# A minibinder for an archaeal L7Ae-family protein

The target was a ribosomal L7Ae/L30e/S12e/Gadd45 family protein from a DPANN group archaeon.

Target sequence: MIFADELKNLQRASKEQNIIIGSKYIKKSLLAKEIDSVFVSKNFYHQKTSLANLLISAGVKINATEMTNFELANHCRKTFPVSIVAVKSQKQ

Starting binder: SDDDEEEREFEIEEFIEDVFEEIRKELEKKGKTSKKALFREVKKRLAEYMEKYPEFFDANKEVFIKAYKKVAKKYQ

Predicted complex (target, then binder):
């Protein structure tokens, strides 16, 4: 379950162009330790178990939503389905 | 941009592949391994998504068609 405040933070990150979309680019960015947290669609754990385990091992917070890929896409301001989106880490 | 287009194509292909795999696993649990049943149920599920979220399919019509053909080859 995810709270509305977390979704507003995702929308803010999206407007600031501070997100990474998709499992391919998220894997690359994780290796560079540039990921603060991720938001995933409701079937993500079933479909992407290997990536989920990798994110957990790296200590990345996973916001498991009950949203379809289309609903999550709306929160990321995208017109295509999105299964996973990462909020980038801020550098000091 | 070109990066946005690549992300869009990749995510649409993954979405369609996820539908195929989800349906295949559901049918396998029922002892149904027919390719005819798989394609029928996949098309039904995709039609349901198109009814619920028509704007996403309208905005990406050609990409969805191309992605469906590409993914479907893996299951024929």

All structures and binding effects described here came from computation, not measurement.

## Step 1: Asp14 and Gln49

The binder with aspartate in place of Glu14 and glutamine in place of Tyr49 was predicted to be comparable to the starting design, which remained the incumbent. In the binder's first helix, Glu14 had only grazed the target's Ser23 and Lys48, whereas the shorter aspartate formed a salt bridge with that lysine. In the second helix, glutamine largely gave up the tyrosine's contact with target Phe70. Gain and loss may have cancelled.

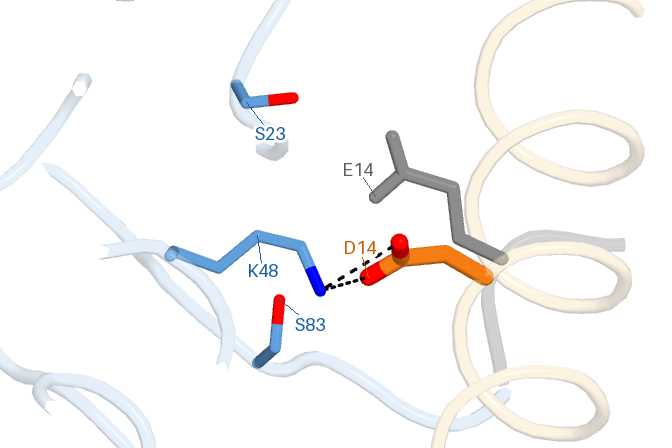
Aspartate in place of Glu14 near target Ser23, Lys48 and Ser83, with the old side chain gray, the new one orange and target residues blue. Here and below, any dashes link polar atoms that lie close in one sampled model; a bond that most other predictions lack is treated as absent in the text.

## Step 2: Phe12, Glu18, Phe25 and Leu64

Phenylalanine in place of Ile12 and Lys25, glutamate in place of Asp18 and leucine in place of Phe64 made, by the model's reckoning, a weaker binder. The binder sat differently, and Glu18 hydrogen-bonded to target Asn43 instead of pairing with Lys48. Phe12 kept the contacts with target Phe80 and Pro81, but Phe25 found no steady partner and Leu64, in the third helix, lost Pro81. No single mutation could be blamed.

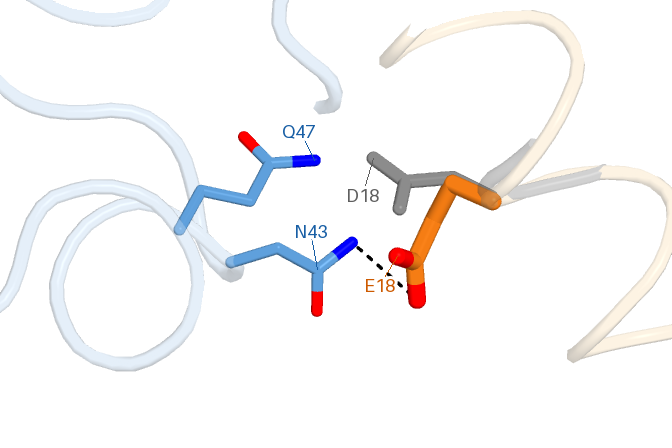
Glutamate in place of Asp18 near target Asn43 and Gln47, with the old binder laid onto the new pose.

## Step 3: Trp11 and Trp18

Tryptophan in place of both Glu11 and Asp18 was evaluated next, and predicted binding was far weaker. The variant could not be placed reliably on the target. Glu11 had lain against the target's Ile21, Gly22 and Phe80, and Asp18 against its Gln47 and Lys48. The bulky rings may not have fitted there.

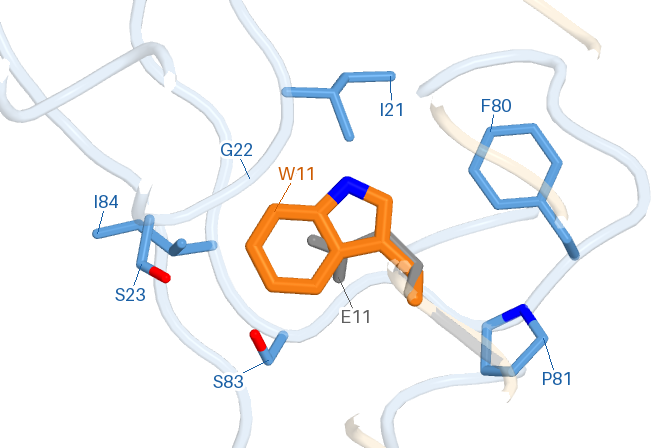
Tryptophan in place of Glu11 near target Ile21, Gly22 and Phe80, with the variant laid onto the earlier pose.

## Step 4: Lys8, Arg22, Ile53 and Leu56

Lysine in place of Arg8, arginine in place of Glu22, isoleucine in place of Tyr53 and leucine in place of Phe56 were expected to weaken the complex greatly. No dependable binding mode emerged. The binder's loop residues Tyr53 and Phe56 had both rested on target Phe70, with Phe56 also reaching Ala73, Asn74, Thr79 and Phe80. Losing these broad aromatic faces was a plausible cause, though it was not isolated.

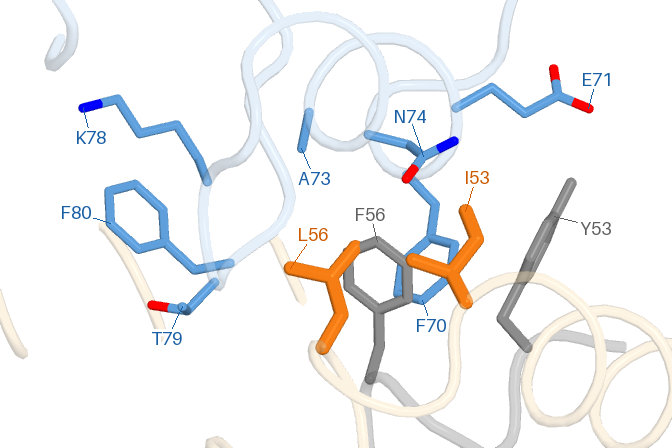
Leucine in place of Phe56 and isoleucine in place of Tyr53 near target Phe70, Ala73, Asn74 and Phe80.

## Step 5: Asp14 and Ala21

The binder with aspartate in place of Glu14 and alanine in place of Glu21 was predicted to be stronger, and it became the incumbent. Asp14 again paired with target Lys48, this time with the binder's Tyr49 intact, and binder Glu7 gained contact with target Phe80. Position 21 had no steady partner before or after. Alanine might have favored the helix, but its share of the gain was unknown.

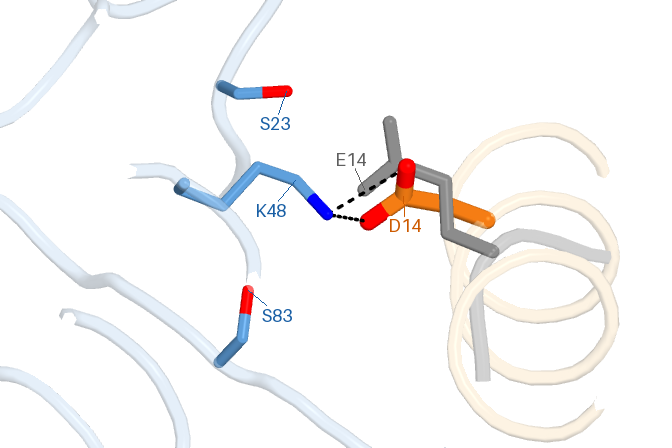
Aspartate in place of Glu14 near target Ser23, Lys48 and Ser83.

## Step 6: Lys8, Lys10, Gln11 and Arg14

Lysine in place of Arg8 and Phe10, glutamine in place of Glu11 and arginine in place of Asp14 gave a far weaker binder in the model. Lys8 still met target Phe80, and Gln11 added a hydrogen bond to the backbone of target Ser83. However, Lys10 lost target Lys24, and the salt bridges from binder positions 14 and 18 to target Lys48 disappeared. Positive charge probably suited this lysine-bearing surface poorly.

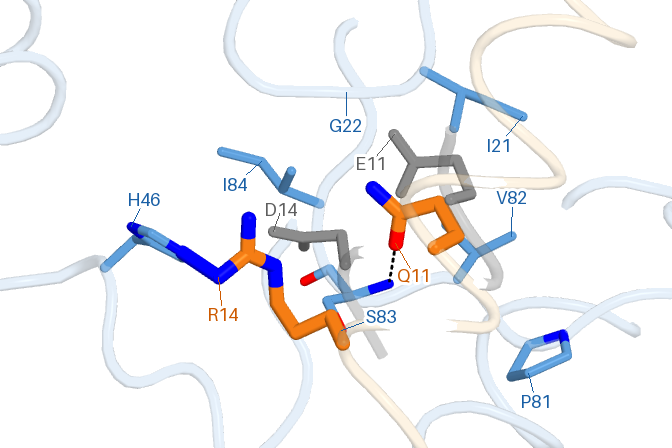
Glutamine in place of Glu11 and arginine in place of Asp14 near target Ile21, Pro81 and Ser83.

## Step 7: Met8 and Thr10

With methionine in place of Arg8 and threonine in place of Phe10, the computed binding was weaker than the incumbent's. Methionine preserved the contact with target Phe80, but threonine, perhaps too short, lost target Lys24. New hydrogen bonds from binder Glu11 to target Ser83 evidently did not compensate.

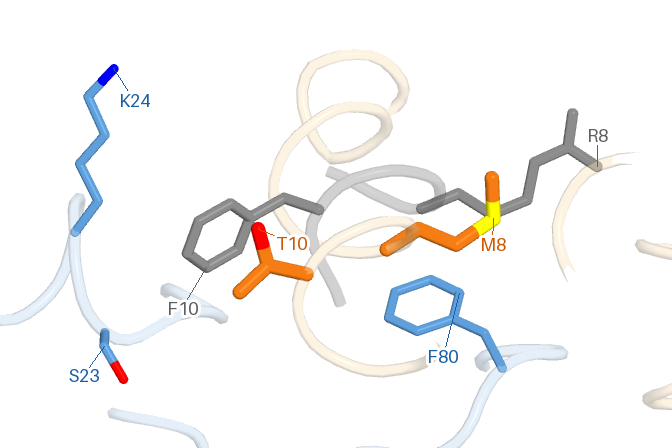
Threonine in place of Phe10 and methionine in place of Arg8 near target Ser23, Lys24 and Phe80.

## Step 8: Thr14 and Leu25

Threonine in place of Asp14 and leucine in place of Lys25 were expected to weaken the complex. The neutral threonine lay against target Gln47, and Leu25 had no lasting partner. The binder moved, its Glu7 leaving the target's Ile21 and Phe80 to pair with Lys48. This suggested that Asp14 had helped to hold the helix in register.

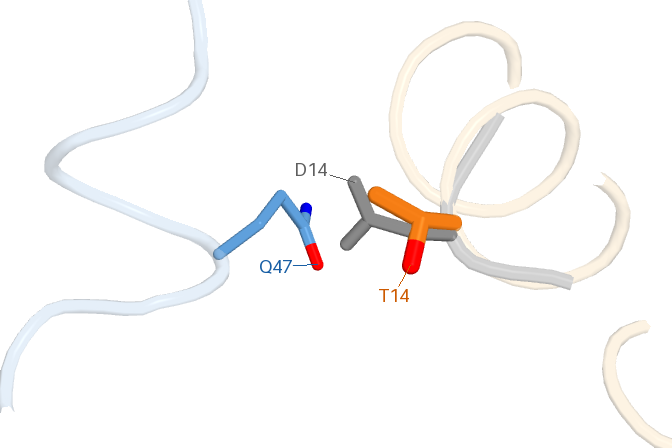
Threonine in place of Asp14 near target Gln47, with the old binder laid onto the new pose.

## Step 9: His4, Gln7, Trp15 and Ile49

The binder with histidine in place of Asp4, glutamine in place of Glu7, tryptophan in place of Phe15 and isoleucine in place of Tyr49 was predicted to be weaker. Both acids, near the binder's N-terminus, had formed salt bridges with target Lys78, and neither replacement did, although Gln7 hydrogen-bonded to the backbone of target Ile21. Trp15 and Ile49 still touched target Phe70, so the lost charge pairing was a reasonable suspect.

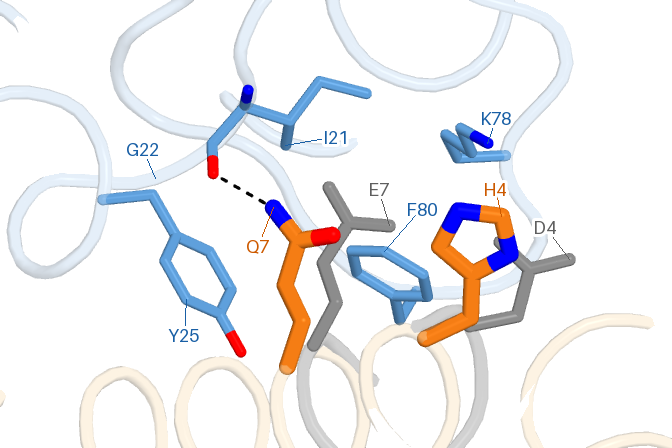
Glutamine in place of Glu7 and histidine in place of Asp4 near target Ile21, Tyr25 and Lys78.

## Step 10: Glu14 and Trp56

By the model's reckoning, glutamate in place of Asp14 and tryptophan in place of Phe56 made a far weaker binder. Its position on the target was uncertain. Since the starting design had tolerated Glu14, suspicion fell mainly on tryptophan, which may have been too large for the site between target Phe70 and Phe80.

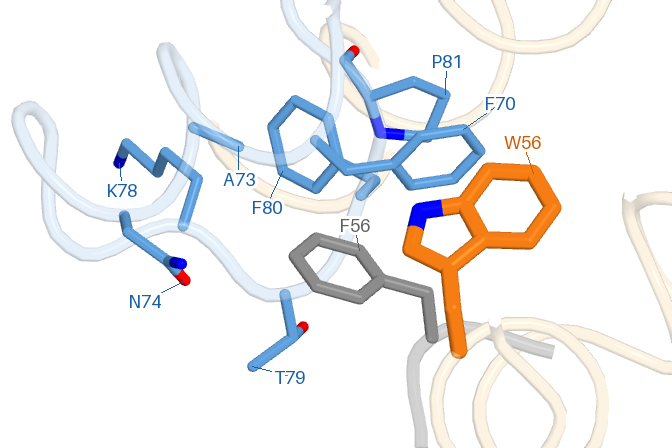
Tryptophan in place of Phe56 near target Phe70, Ala73, Thr79 and Phe80.

## Step 11: Gln10, Ala11, Arg25 and Arg59

Glutamine in place of Phe10, alanine in place of Glu11, and arginine in place of Lys25 and Ala59 were evaluated together. Predicted binding was far stronger, and this variant became the incumbent.

Where Phe10 had touched only Lys24, Gln10 lay along the target's Gly22, Lys24 and Tyr25. Ala11 kept target Phe80, Arg25 hydrogen-bonded to target His46, and Arg59 reached from the binder's loop to target Thr79. Binder Asp14 also gained hydrogen bonds to the side chain and backbone of target Ser23. The small alanine may have let the helix settle closer, but the credit belonged to the set.

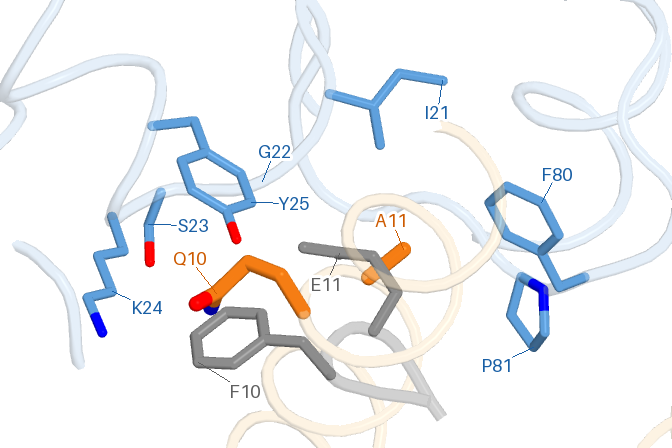
Alanine in place of Glu11 and glutamine in place of Phe10 near target Gly22, Lys24, Tyr25 and Phe80.

## Step 12: Asn14 and Leu49

Asparagine in place of Asp14 and leucine in place of Tyr49 were expected to weaken the complex severely. The model found no convincing arrangement. Asparagine has nearly the shape of aspartate but lacks the charge that had complemented target Ser23 and Lys48, while leucine removed a ring from beside target Phe70. Either could have mattered.

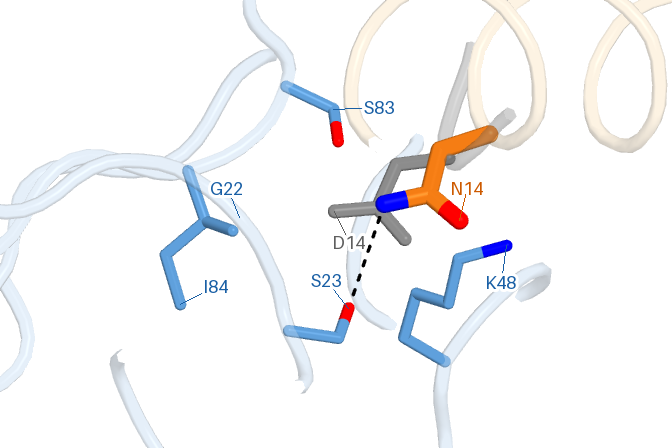
Asparagine in place of Asp14 near target Ser23 and Lys48.

## Step 13: Asn14 and Asp17

The binder with asparagine in place of Asp14 and aspartate in place of Glu17 was predicted to be far weaker. It too lacked a reliable placement. Glu17 had only brushed the target's Gln47 and Lys48, so the mutation shared with the previous step, which neutralized position 14, was the likelier cause.

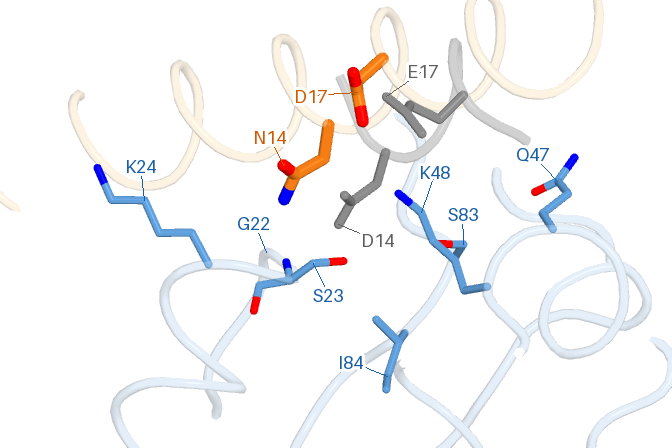
Asparagine in place of Asp14 and aspartate in place of Glu17 near target Ser23, Gln47 and Lys48.

## Step 14: Asp60 and Leu63

Aspartate in place of Asn60 and leucine in place of Val63 gave a stronger binder in the model, and both were carried forward. The contacts did not readily explain this: Asp60 gave up a hydrogen bond to the backbone of target Thr79, and Leu63, in the third helix, made no steady contact. The effect may have been indirect, since binder Arg59 now hydrogen-bonded to Thr79 and binder Asp18 met target Phe44.

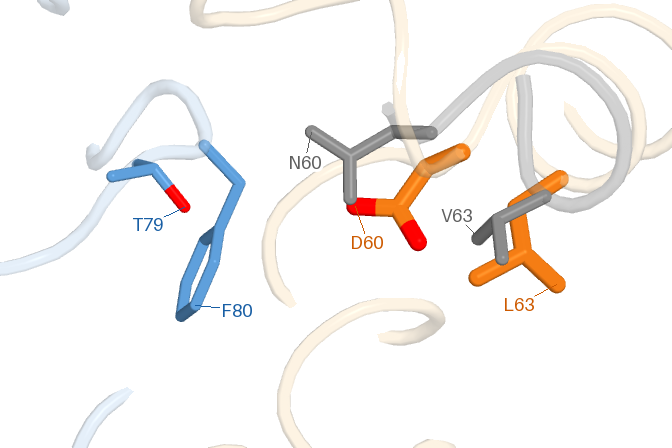
Aspartate in place of Asn60 and leucine in place of Val63 near target Thr79 and Phe80.

## Step 15: Phe11 and Gln14

With phenylalanine in place of Ala11 and glutamine in place of Asp14, computed binding fell far below the incumbent's. No trustworthy complex was obtained. The ring may have crowded target Phe80, as tryptophan perhaps had earlier, while glutamine removed the carboxylate that had bonded to target Ser23.

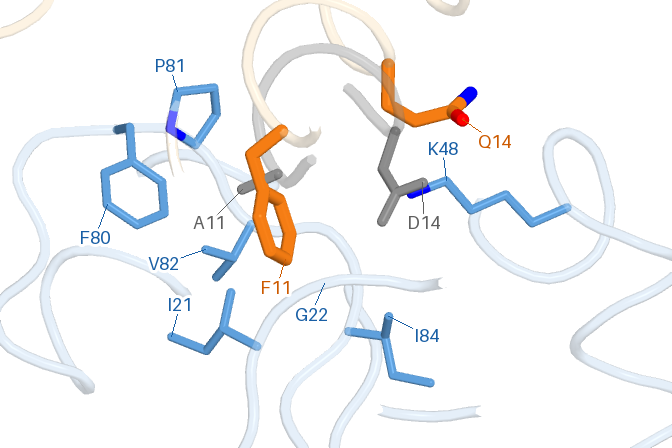
Phenylalanine in place of Ala11 and glutamine in place of Asp14 near target Ile21, Gly22, Lys48 and Phe80.

## Step 16: Val17 and Phe53

Valine in place of Glu17 and phenylalanine in place of Tyr53 were expected to leave the complex about as strong, and the incumbent stayed. Valine exchanged a salt bridge with target Lys48 for nonpolar contact with it, and Phe53 still lay against target Phe70. Neither that charge nor the tyrosine hydroxyl appeared essential.

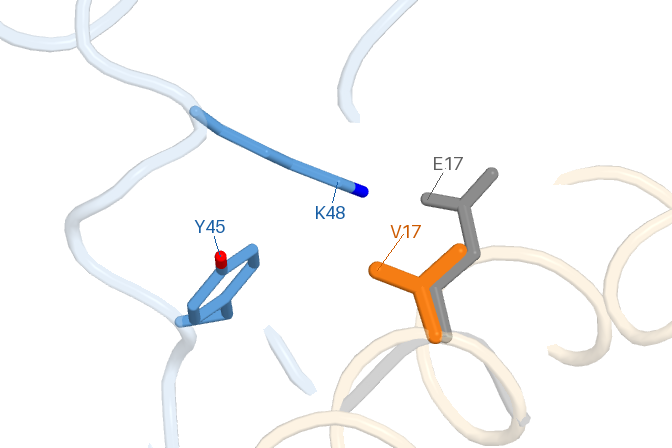
Valine in place of Glu17 near target Tyr45 and Lys48.

## Step 17: Arg3 and Leu18

The binder with arginine in place of Asp3 and leucine in place of Asp18 was predicted to match the incumbent and was not adopted. Leucine lost a hydrogen bond to target Ser83 but fitted against its Asn43, Phe44 and Gln47. Arg3 lost target Phe80, and binder Glu7 parted from target Lys78. Added contact in one region may have offset losses in the other.

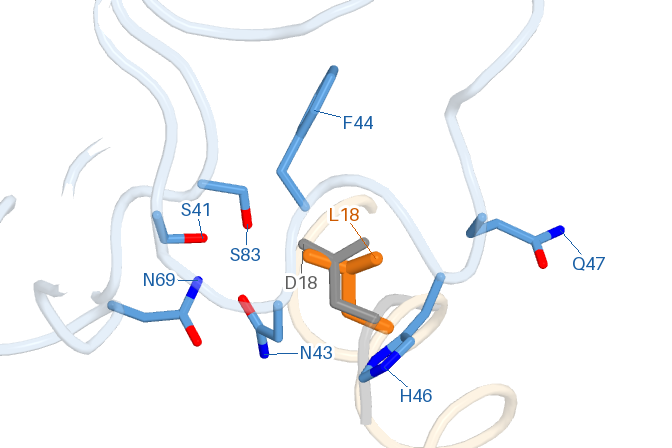
Leucine in place of Asp18 near target Asn43, Phe44, Gln47 and Ser83.

## Step 18: Glu10, Ala14, Arg22 and Trp56

Glutamate in place of Gln10, alanine in place of Asp14, arginine in place of Glu22 and tryptophan in place of Phe56 made, by the model's reckoning, a far weaker binder. It could not be positioned with any certainty. Alanine's side chain could not bond to target Ser23, and Trp56 was already suspect, but the contributions were inseparable.

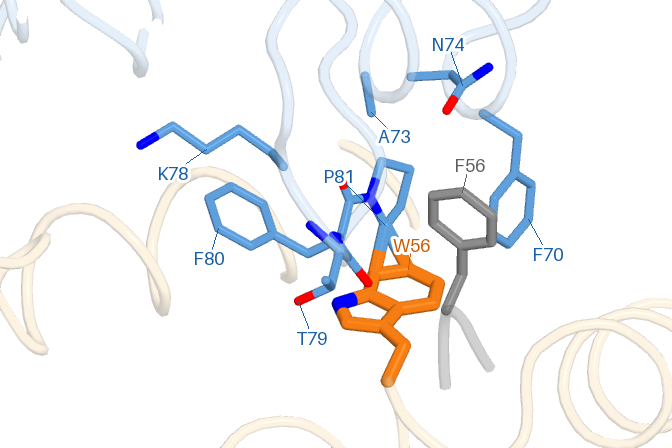
Tryptophan in place of Phe56 near target Phe70, Ala73, Thr79 and Phe80.

## The resulting design

The best design came from step 14 and was predicted to bind far more strongly than the start, with a confidently modelled interface. It carried Gln10, Ala11, Asp14, Ala21, Arg25, Arg59, Asp60 and Leu63.

Final binder: SDDDEEEREQAIEDFIEDVFAEIRRELEKKGKTSKKALFREVKKRLAEYMEKYPEFFDRDKELFIKAYKKVAKKYQ

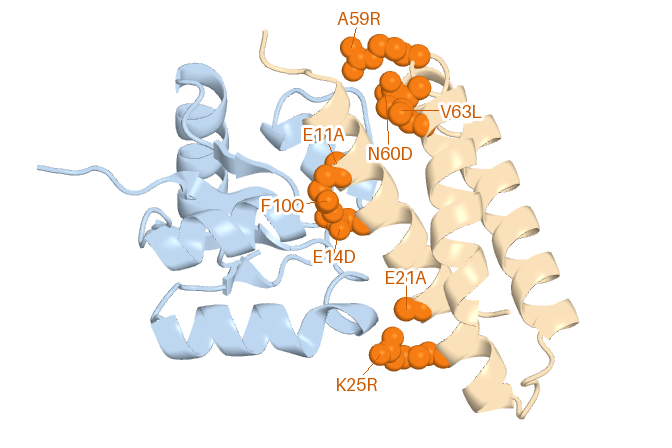
The final complex, with the target pale blue, the binder pale orange and side chains that differ from the start as orange spheres.

## What the target wanted

The predictions favored aromatic binder residues at 15, 49, 53, 56 and 57 around target Phe70, with Phe56 also reaching Phe80 and Phe64 resting on Pro81. Along the first helix, they favored a short acid at 14 for target Ser23 and nearby Lys48, an acid at 7 for Lys78, and glutamine at 10 with alanine at 11 against the target's Gly22 to Tyr25 and Phe80. Arginines at 25 and 59 reached target His46 and Thr79. Binder positions 17 and 18 tolerated valine and leucine, respectively.

Although most mutations were tested only in combination, the predictions argued against a neutral or positive residue at 14, a large ring at 11, tryptophan or leucine at 56, and removal of the acids facing target Lys78.